The surface covered by this binder is a largely hydrophobic groove and helix face on Protein S100, from Boreoeutheria, fringed with charged residues. S100 proteins are small calcium-binding proteins. All structures and binding outcomes given here are computed, not measured, and whether any of these designs really binds is unknown.

Target sequence: MSKPTETERCIESLIAVFQKYSGKDGNSFQLSKTEFLSFMNTELAAFTKNQKDPGVLDRMMKKLDLNSDGQLDFQEFLNLIGGLAVACHESFVKASQKRV

Starting binder sequence: SNFLSEFFAEFLFNGNGNFDAEDFLEALAESDSPFDRALFRLFLILIVESSGEVKLSPREKKIFKNFLKRNPDLDEDFKKKIERIIERS

Co-folded model of the target and the binder:
């Protein structure tokens, strides 16, 4: 492709950040718990600092880890990102409906 | 399936007010991080594809306008769709 679409640019960015944080422990295809926490506290600091429940990241990791191997593959990582995007969108739509 | 999205909605909307979506979105839109800007673009893609009436708050309009200003390399058709949402709000 000579020029990526906005969707393609978004996908490229998601792949790049996953690769940036995965593989420090020798497996570039998965995030360890340590790598997940580093990603959350660095790239999603606005989300993590707004959480008043200290166990939220542990519970998020457990729900995302569908095969229960203690690590997140790229598909499980995308479920996190998609879930955040959907939650923000639903909050926006609900608030917008109240203004009508 | 949106099973995980329903759990994250619970964390964000029903978790004793632990998440302010406008603060989060503003932080993403104004971040210098390429990832944060990409995540905000994902949110905008969802807004553009929404059916029904979308009405931005004054704060949301400012957030969207500032993001467009800071990201001049956005696809023009995508930018125009966002501008229409701002204008009709």
């Amino acid at each position: 492709m000579s020029k990526p679409t906005e969707t393609e640019r978004c996908i490229e960015s998601l792949i790049a950040v996953f690769q940036k944080y995965s593989g420090k422990d020798g497996n570039s295809f998965q995030l360890s718990k340590t790598e997940f926490l580093s990603f959350m506290n660095t790239e999603l600091a606005a989300f993590t600092k707004n959480q008043k429940d200290p166990g939220v990241l542990d519970r998020m990791m457990k729900k995302l880890d569908l095969n229960s191997d203690g690590q997140l593959d790229f598909q499980e990582f995308l479920n996190l990102i998609g879930g955040l995007a959907v939650a923000c969108h639903e909050s926006f739509v609900k608030a917008s409906q109240k203004r009508v | 399936s949106n099973f995980l999205s329903e759990f994250f909605a619970e964390f964000l909307f029903n978790g004793n007010g632990n998440f302010d979506a406008e603060d989060f979105l503003e932080a993403l839109a104004e971040s210098d991080s390429p990832f944060d800007r990409a995540l905000f673009r994902l949110f905008l893609i969802l807004i553009v594809e929404s059916s029904g009436e979308v009405k931005l708050s004054p704060r949301e309009k400012k957030i969207f306008k500032n993001f467009l200003k800071r990201n001049p390399d956005l696809d023009e058709d995508f930018k125009k769709k966002i501008e229409r949402i701002i204008e009709r709000s």

In the starting model, the binder's Phe35 fills a pocket formed by the target's Leu14, Val17, Phe39, Glu43, Leu44 and Ile81. Binder residues Phe43, Ile47, Val54 and Leu56 gather around target Phe92. At the rim, binder Arg41 forms a salt bridge with target Glu6, and binder Glu60 forms one with target Arg99.

The first candidate combines N18D, A38I, R41E and I47V. In the starting binder, Asn18 lies near target Asn50, Gln51 and Lys52, Ala38 lightly touches Cys10 and Ser13, Arg41 pairs with Glu6, and Ile47 rests on Phe92. Introduced into this binder, the set is predicted to be a severe setback for binding, and the start is retained. The model gives no reliable placement for the new side chains. R41E puts a negative charge where a positive one faced Glu6, a likely cost, though the four changes are not separated.

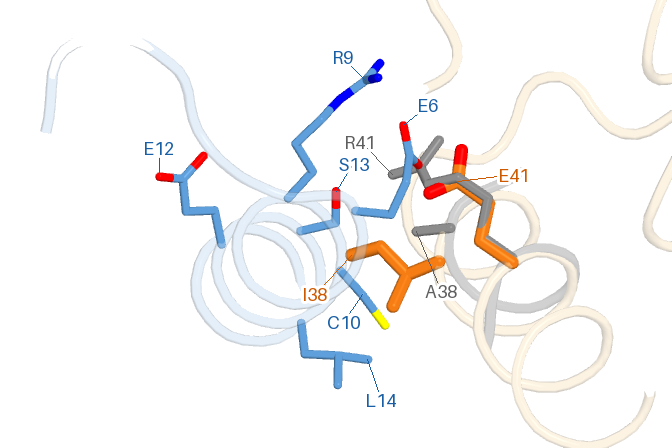
Close-up of R41E and A38I laid onto the earlier design's pose, with old side chains gray, new ones orange and target residues, including Glu6, Arg9, Cys10 and Ser13, blue. Each close-up shows one of several predicted models, with close polar atoms joined by dashes; some don't hold up in repeat predictions, and the text doesn't count them.

The next candidate carries L4I, in the first binder helix, where Leu4 sits against target Asn79. The target is predicted to associate with this variant about as readily as with the best design so far, which stays in place. Ile4 now contacts Gly83 instead. The two side chains are similar in size and equally nonpolar, which probably explains the small effect.

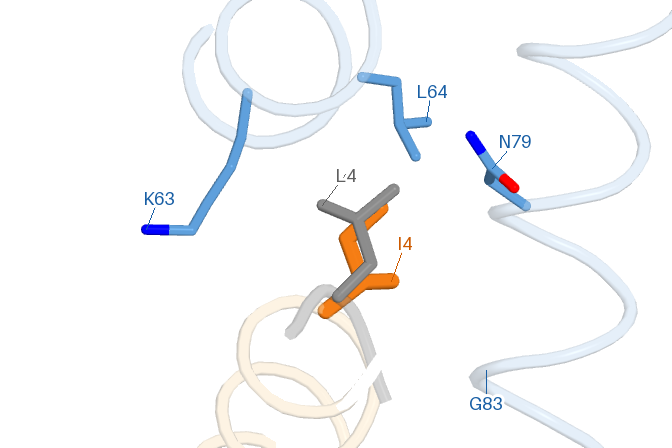
Close-up of L4I beside target residues Lys63, Leu64, Asn79 and Gly83.

L12Q, A27L, F35L and E53K come together in the following candidate. Leu12 packs against target Phe47, Ala27 lies near Ala46, Phe35 occupies its hydrophobic pocket, and Glu53 approaches Ser96. With these changes, the hold of the binder on the target is predicted to loosen, and they are dropped. No dependable new contacts can be read. Loss of the aromatic ring at 35 and a polar group at 12 are plausible costs, but neither is isolated.

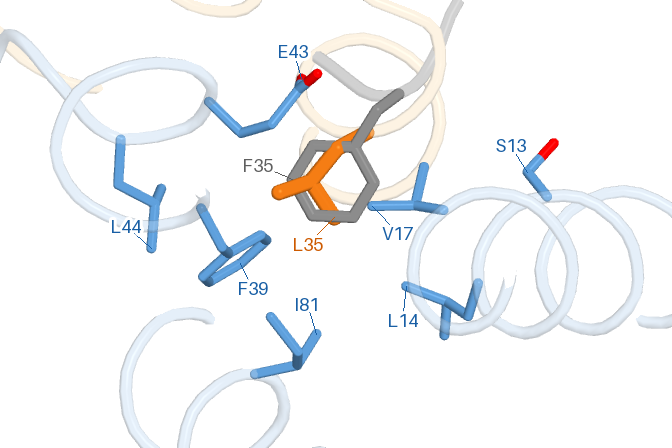
Close-up of F35L among target residues Ser13, Leu14, Val17, Phe39, Glu43, Leu44 and Ile81.

Another candidate joins S5R, N18G and I45F. Ser5 has no steady target contact, Asn18 lies near Asn50, Gln51 and Lys52, and Ile45 packs against target Glu6. In this variant, recognition of the target is predicted to be poorer than in the best design so far, which is kept. The new side chains have no trustworthy placement. Phenylalanine is bulkier than isoleucine and may fit less well at 45, but the contacts cannot settle which change matters.

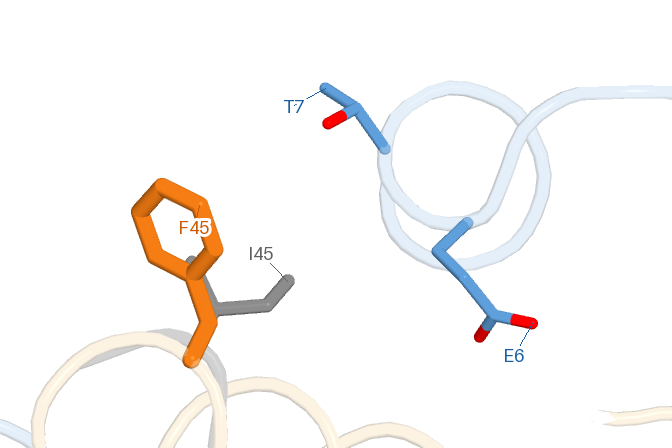
Close-up of I45F near target residues Glu6 and Thr7.

R41H is tested alone. Arg41 makes the salt bridge with target Glu6 while lying close to the like-charged Arg9. With R41H, the binder is predicted to bind the target less tightly, so arginine remains. The pose of His41 is uncertain. Histidine is shorter and often uncharged near neutral pH, so a weakened pairing with Glu6 is the likely reason.

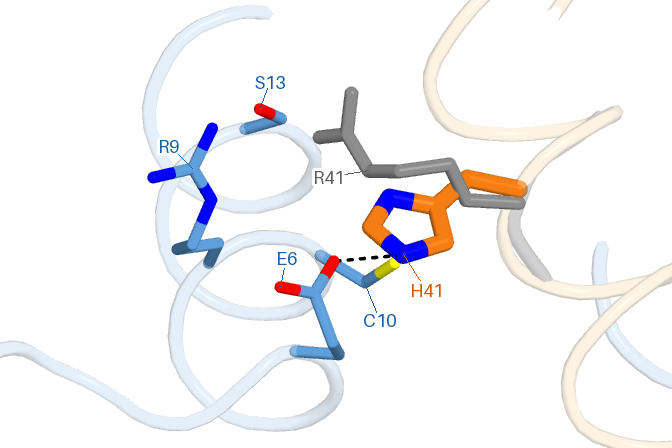
Close-up of R41H near target residues Glu6, Arg9, Cys10 and Ser13.

The next candidate brings D36H, A38L and K55R, all on the side of the binder facing the target. Asp36 sits close to target Glu43, a like charge; Ala38 only grazes Cys10 and Ser13; and the backbone of Lys55 hydrogen-bonds to Ser96 and Arg99. Introduced into this binder, the set is predicted to be an improvement for binding, and all three changes are carried forward. The His36 side chain hydrogen-bonds to the backbone of Glu43, Leu38 packs on Cys10, Ser13 and Leu14, and the Arg55 backbone keeps its bond to Ser96. Relief of the like-charge contact and added hydrophobic bulk probably both help, in unknown proportion.

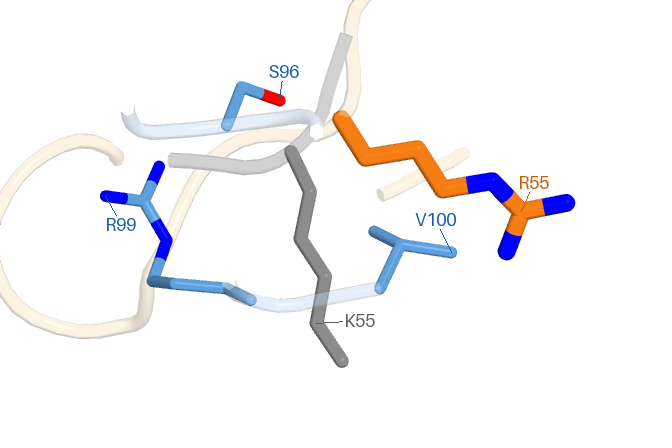
Close-up of K55R near target residues Ser96, Arg99 and Val100.

A9K then replaces a small helix 1 residue that has no steady target contact. The target is predicted to associate with the A9K variant about as readily as with the best design so far, and Ala9 stays. Lys9 packs on Ala87 and pairs with Glu90, but it also lies close to the like-charged Lys94. These opposing charge effects may roughly cancel.

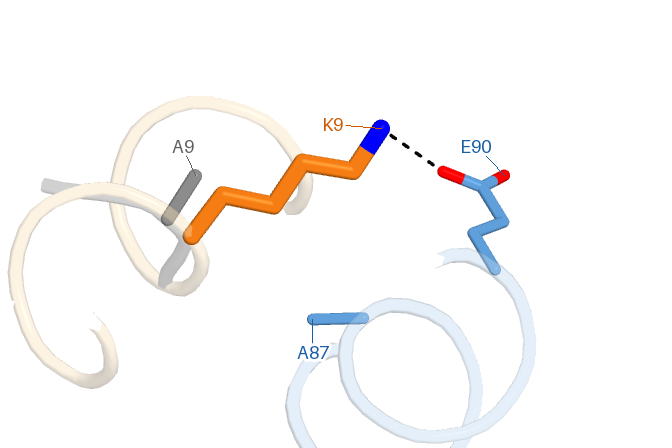
Close-up of A9K beside target residues Ala87 and Glu90.

I45R changes the isoleucine that now packs on target Glu6, Thr7 and Cys10. With I45R, the hold of the binder on the target is predicted to loosen greatly, and the change is rejected. No confident contacts replace the old ones. A long, charged side chain is probably poorly suited to this packed spot, even with Glu6 nearby.

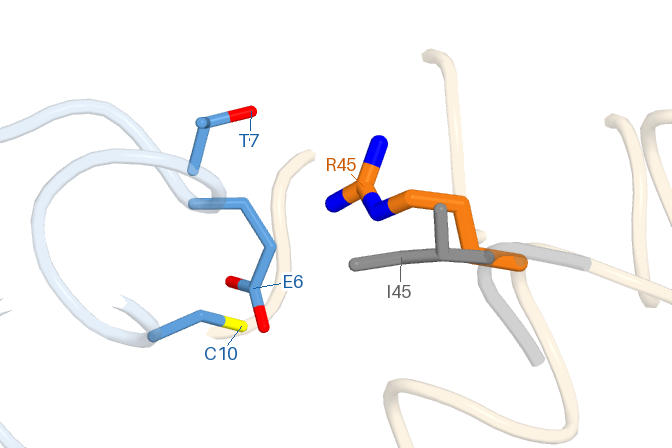
Close-up of I45R near target residues Glu6, Thr7 and Cys10.

F35K alters the residue seated among target Val17, Phe39, Glu43, Leu44 and Ile81. In the F35K variant, recognition of the target is predicted to be much poorer than in the best design so far, so Phe35 stays. The lysine has no reliable pose. Placing a positive charge in a mostly hydrophobic pocket is the likely cost, and the nearby Glu43 does not appear to offset it.

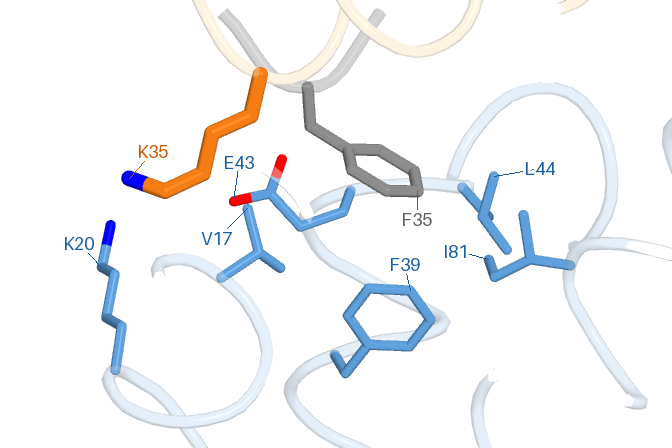
Close-up of F35K among target residues Val17, Lys20, Phe39, Glu43, Leu44 and Ile81.

L12R, F24H, L38A and L46Y form the next candidate. Leu12 packs on target Phe47, Phe24 on Cys88, Leu38 on Cys10, Ser13 and Leu14, and Leu46 on Ala85, Val86 and His89. With these changes, the binder is predicted to bind the target far less tightly, and none is kept. The new contacts are unresolved. Together the changes take away nonpolar surface, a plausible general reason that does not single out any one of them.

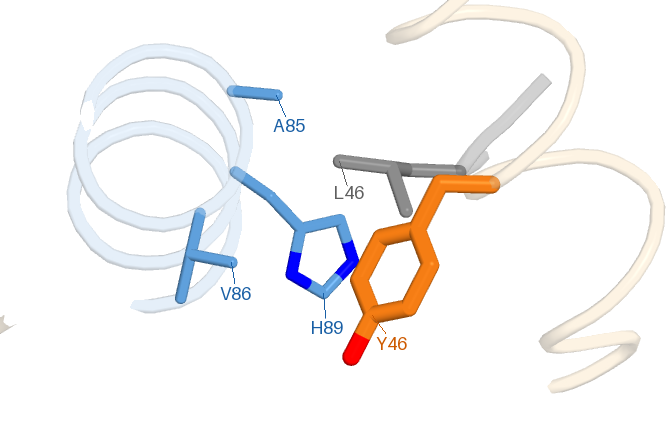
Close-up of L46Y near target residues Ala85, Val86 and His89.

The following candidate joins L4F, L56A and S57D. Leu4 touches target Asn79, Leu56 packs on Phe92, and Ser57 lies against Arg99. Introduced into this binder, the set is predicted to be a large setback for binding, and the best design so far is unchanged. The model does not place the new side chains with confidence. Alanine offers less hydrophobic surface to Phe92, but its share of the loss is unknown.

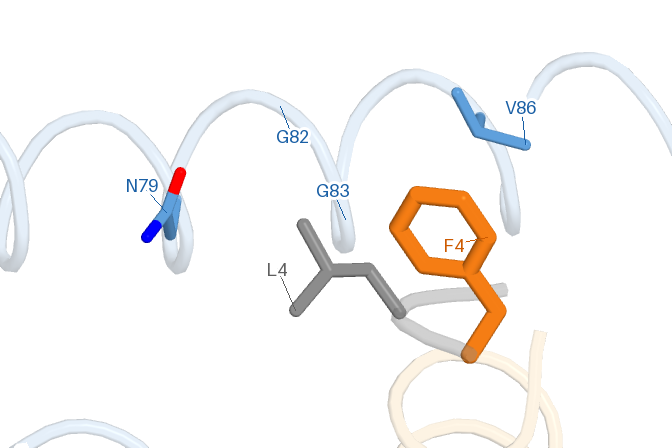
Close-up of L4F near target residues Asn79, Gly82, Gly83 and Val86.

F78Y changes a helix 5 phenylalanine that packs on target Glu6. The target is predicted to associate with the F78Y variant less readily than with the best design so far, so Phe78 remains. Tyr78 still packs on Glu6, but the backbone hydrogen bond from neighboring Asp75 to Glu6 disappears. That loss may contribute; the contact at 78 itself does not explain the result.

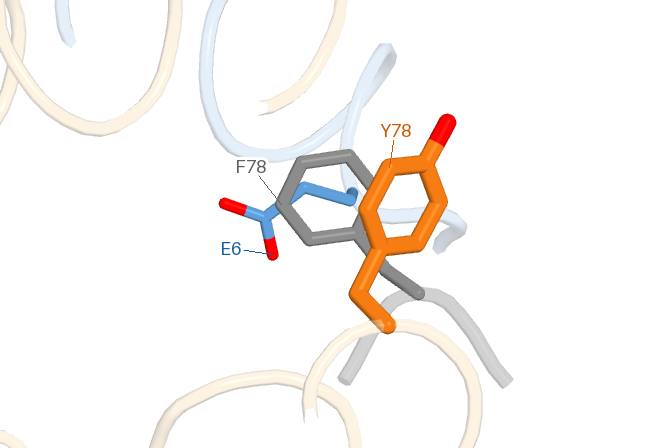
Close-up of F78Y beside target residue Glu6.

S5Q lengthens a helix 1 side chain that now hydrogen-bonds to target Glu90. With S5Q, the hold of the binder on the target is predicted to be essentially unchanged, and Ser5 is retained. Gln5 keeps the hydrogen bond and also packs on Glu90. One polar, uncharged residue replaces another, which probably accounts for the modest effect.

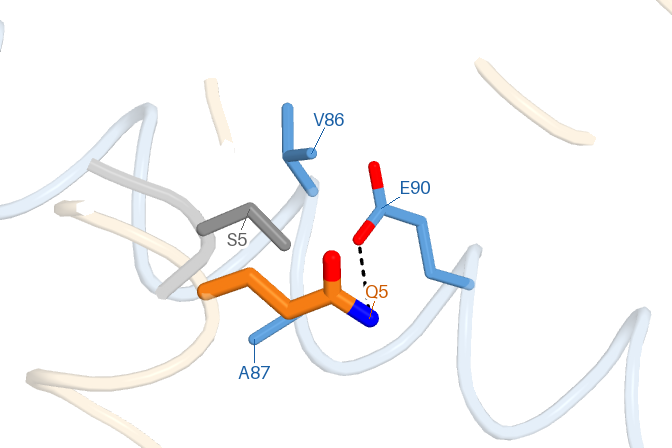
Close-up of S5Q near target residues Val86, Ala87 and Glu90.

L56K alters the loop leucine packed on target Phe92. In the L56K variant, recognition of the target is predicted to be far poorer than in the best design so far, and leucine stays. No reliable contact is seen for Lys56. Replacing a nonpolar side chain with a charged one beside an aromatic residue is the likely reason.

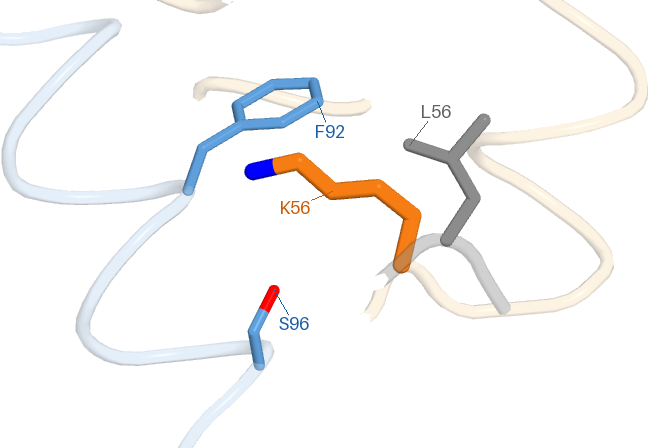
Close-up of L56K near target residues Phe92 and Ser96.

I47L, S57A and F78L are combined next. Ile47 packs on target His89 and Phe92, Ser57 on Arg99, and Phe78 on Glu6. With these changes, the binder is predicted to bind the target less tightly, and all three are set aside. Leu47 keeps Phe92 but loses His89, while Ala57 and Leu78 make only slight contact. Smaller side chains at 57 and 78 may weaken the packing, though the causes remain mixed.

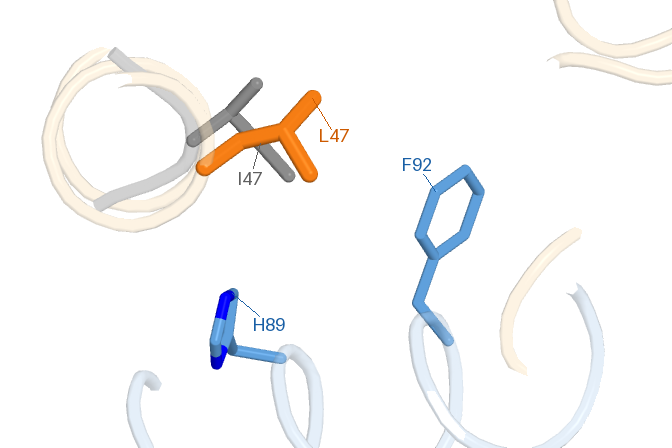
Close-up of I47L near target residues His89 and Phe92.

E60D shortens an acidic side chain that packs on target Phe92 and pairs with Arg99. Introduced into this binder, E60D is predicted to be an improvement for binding, and Asp60 is carried forward. It keeps both contacts, while binder Leu25 now reaches Phe92 and Arg41 hydrogen-bonds to Ser13. The negative charge opposite Arg99 is preserved, and the added contacts elsewhere may explain the gain.

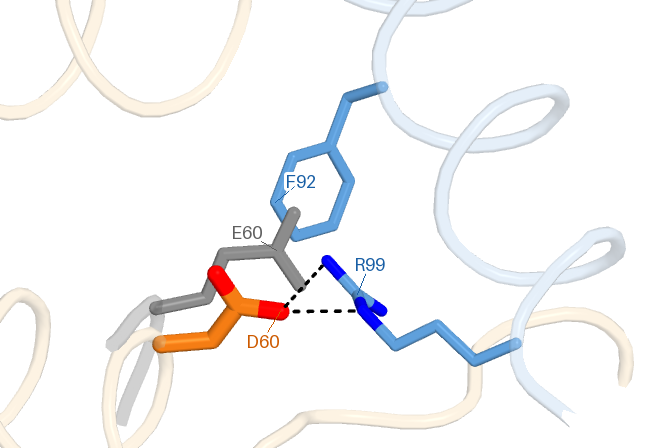
Close-up of E60D near target residues Phe92 and Arg99.

R41E, L46R, S50L and D60E then enter together. Arg41 pairs with target Glu6 and contacts Cys10 and Ser13, Leu46 packs on Ala85, Val86 and His89, Ser50 hydrogen-bonds to His89, and Asp60 holds Arg99. The target is predicted to associate with this variant far less readily than with the best design so far, which is retained. The altered contacts cannot be resolved. Placing Glu41 near Glu6 is a likely charge penalty, but not necessarily the main one.

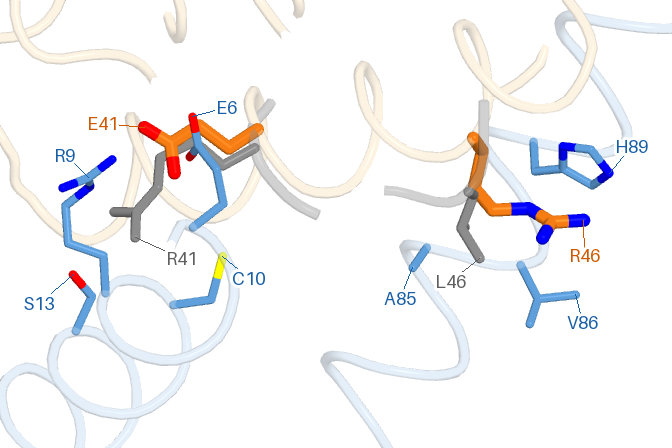
Close-up of R41E and L46R near target residues Glu6, Arg9, Cys10, Ser13, Ala85, Val86 and His89.

S5R, A9K, L38V and D75E make up another candidate. Ser5 and Ala9 lie loosely near target Ala87, Leu38 packs on Cys10, Ser13 and Leu14, and Asp75 contacts Glu6, partly through a backbone hydrogen bond. With these changes, the hold of the binder on the target is predicted to tighten, and all four are carried forward. Arg5 packs on Val86 and Glu90, Lys9 pairs with Glu90, Val38 keeps its three contacts, and the Glu75 backbone keeps its bond to Glu6. Positive charges near Glu90 probably help, though the gain belongs to the set.

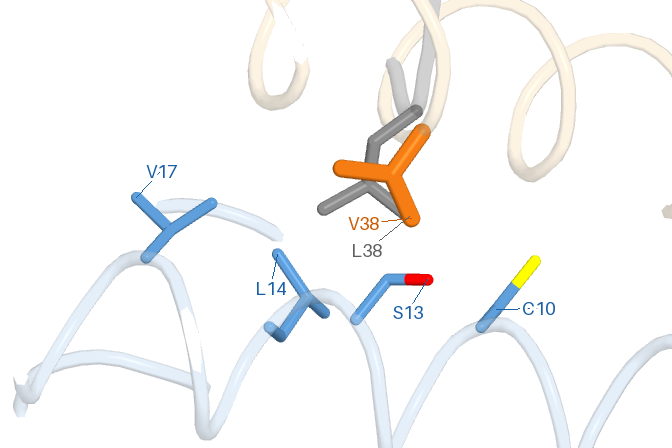
Close-up of L38V near target residues Cys10, Ser13, Leu14 and Val17.

This last candidate is the overall best, predicted to bind far better than the start. It differs by S5R + A9K + D36H + A38V + K55R + E60D + D75E.

Final binder sequence: SNFLREFFKEFLFNGNGNFDAEDFLEALAESDSPFHRVLFRLFLILIVESSGEVRLSPRDKKIFKNFLKRNPDLEEDFKKKIERIIERS

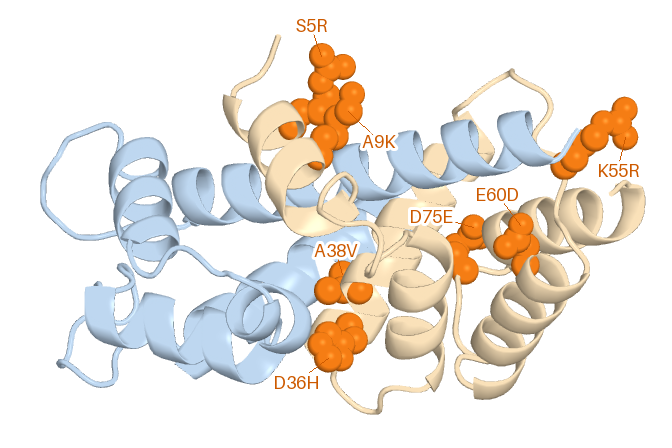
The whole final complex, with the target pale blue, the binder pale orange and the side chains that differ from the start shown as orange spheres.

For this target, the predictions favor a binder with a firm hydrophobic core. Position 35 favors a large aromatic residue in the pocket around Phe39 and Ile81: lysine is costly alone, and leucine appears only in a weaker set. Position 56 favors leucine against Phe92, and position 45 favors isoleucine near Glu6, Thr7 and Cys10; lysine and arginine, respectively, are strongly disfavored there. Phenylalanine is also preferred to tyrosine at 78. At 38, leucine and valine both occur in improved sets, while alanine and isoleucine occur in weakened ones, so nonpolar character alone is not a sufficient guide.

Charge matters at the rim. Position 41 favors arginine facing Glu6; histidine is worse alone, and glutamate appears only in much weaker sets. Position 60 favors a short acid, aspartate, facing Arg99. Histidine at 36 avoids the like charge beside Glu43, and basic residues at 5 and 9 can engage Glu90, but these benefits are less certain: A9K alone is nearly neutral, and S5R also occurs in a weaker set. The main things to avoid are charged side chains in the hydrophobic contacts and acidic ones facing Glu6.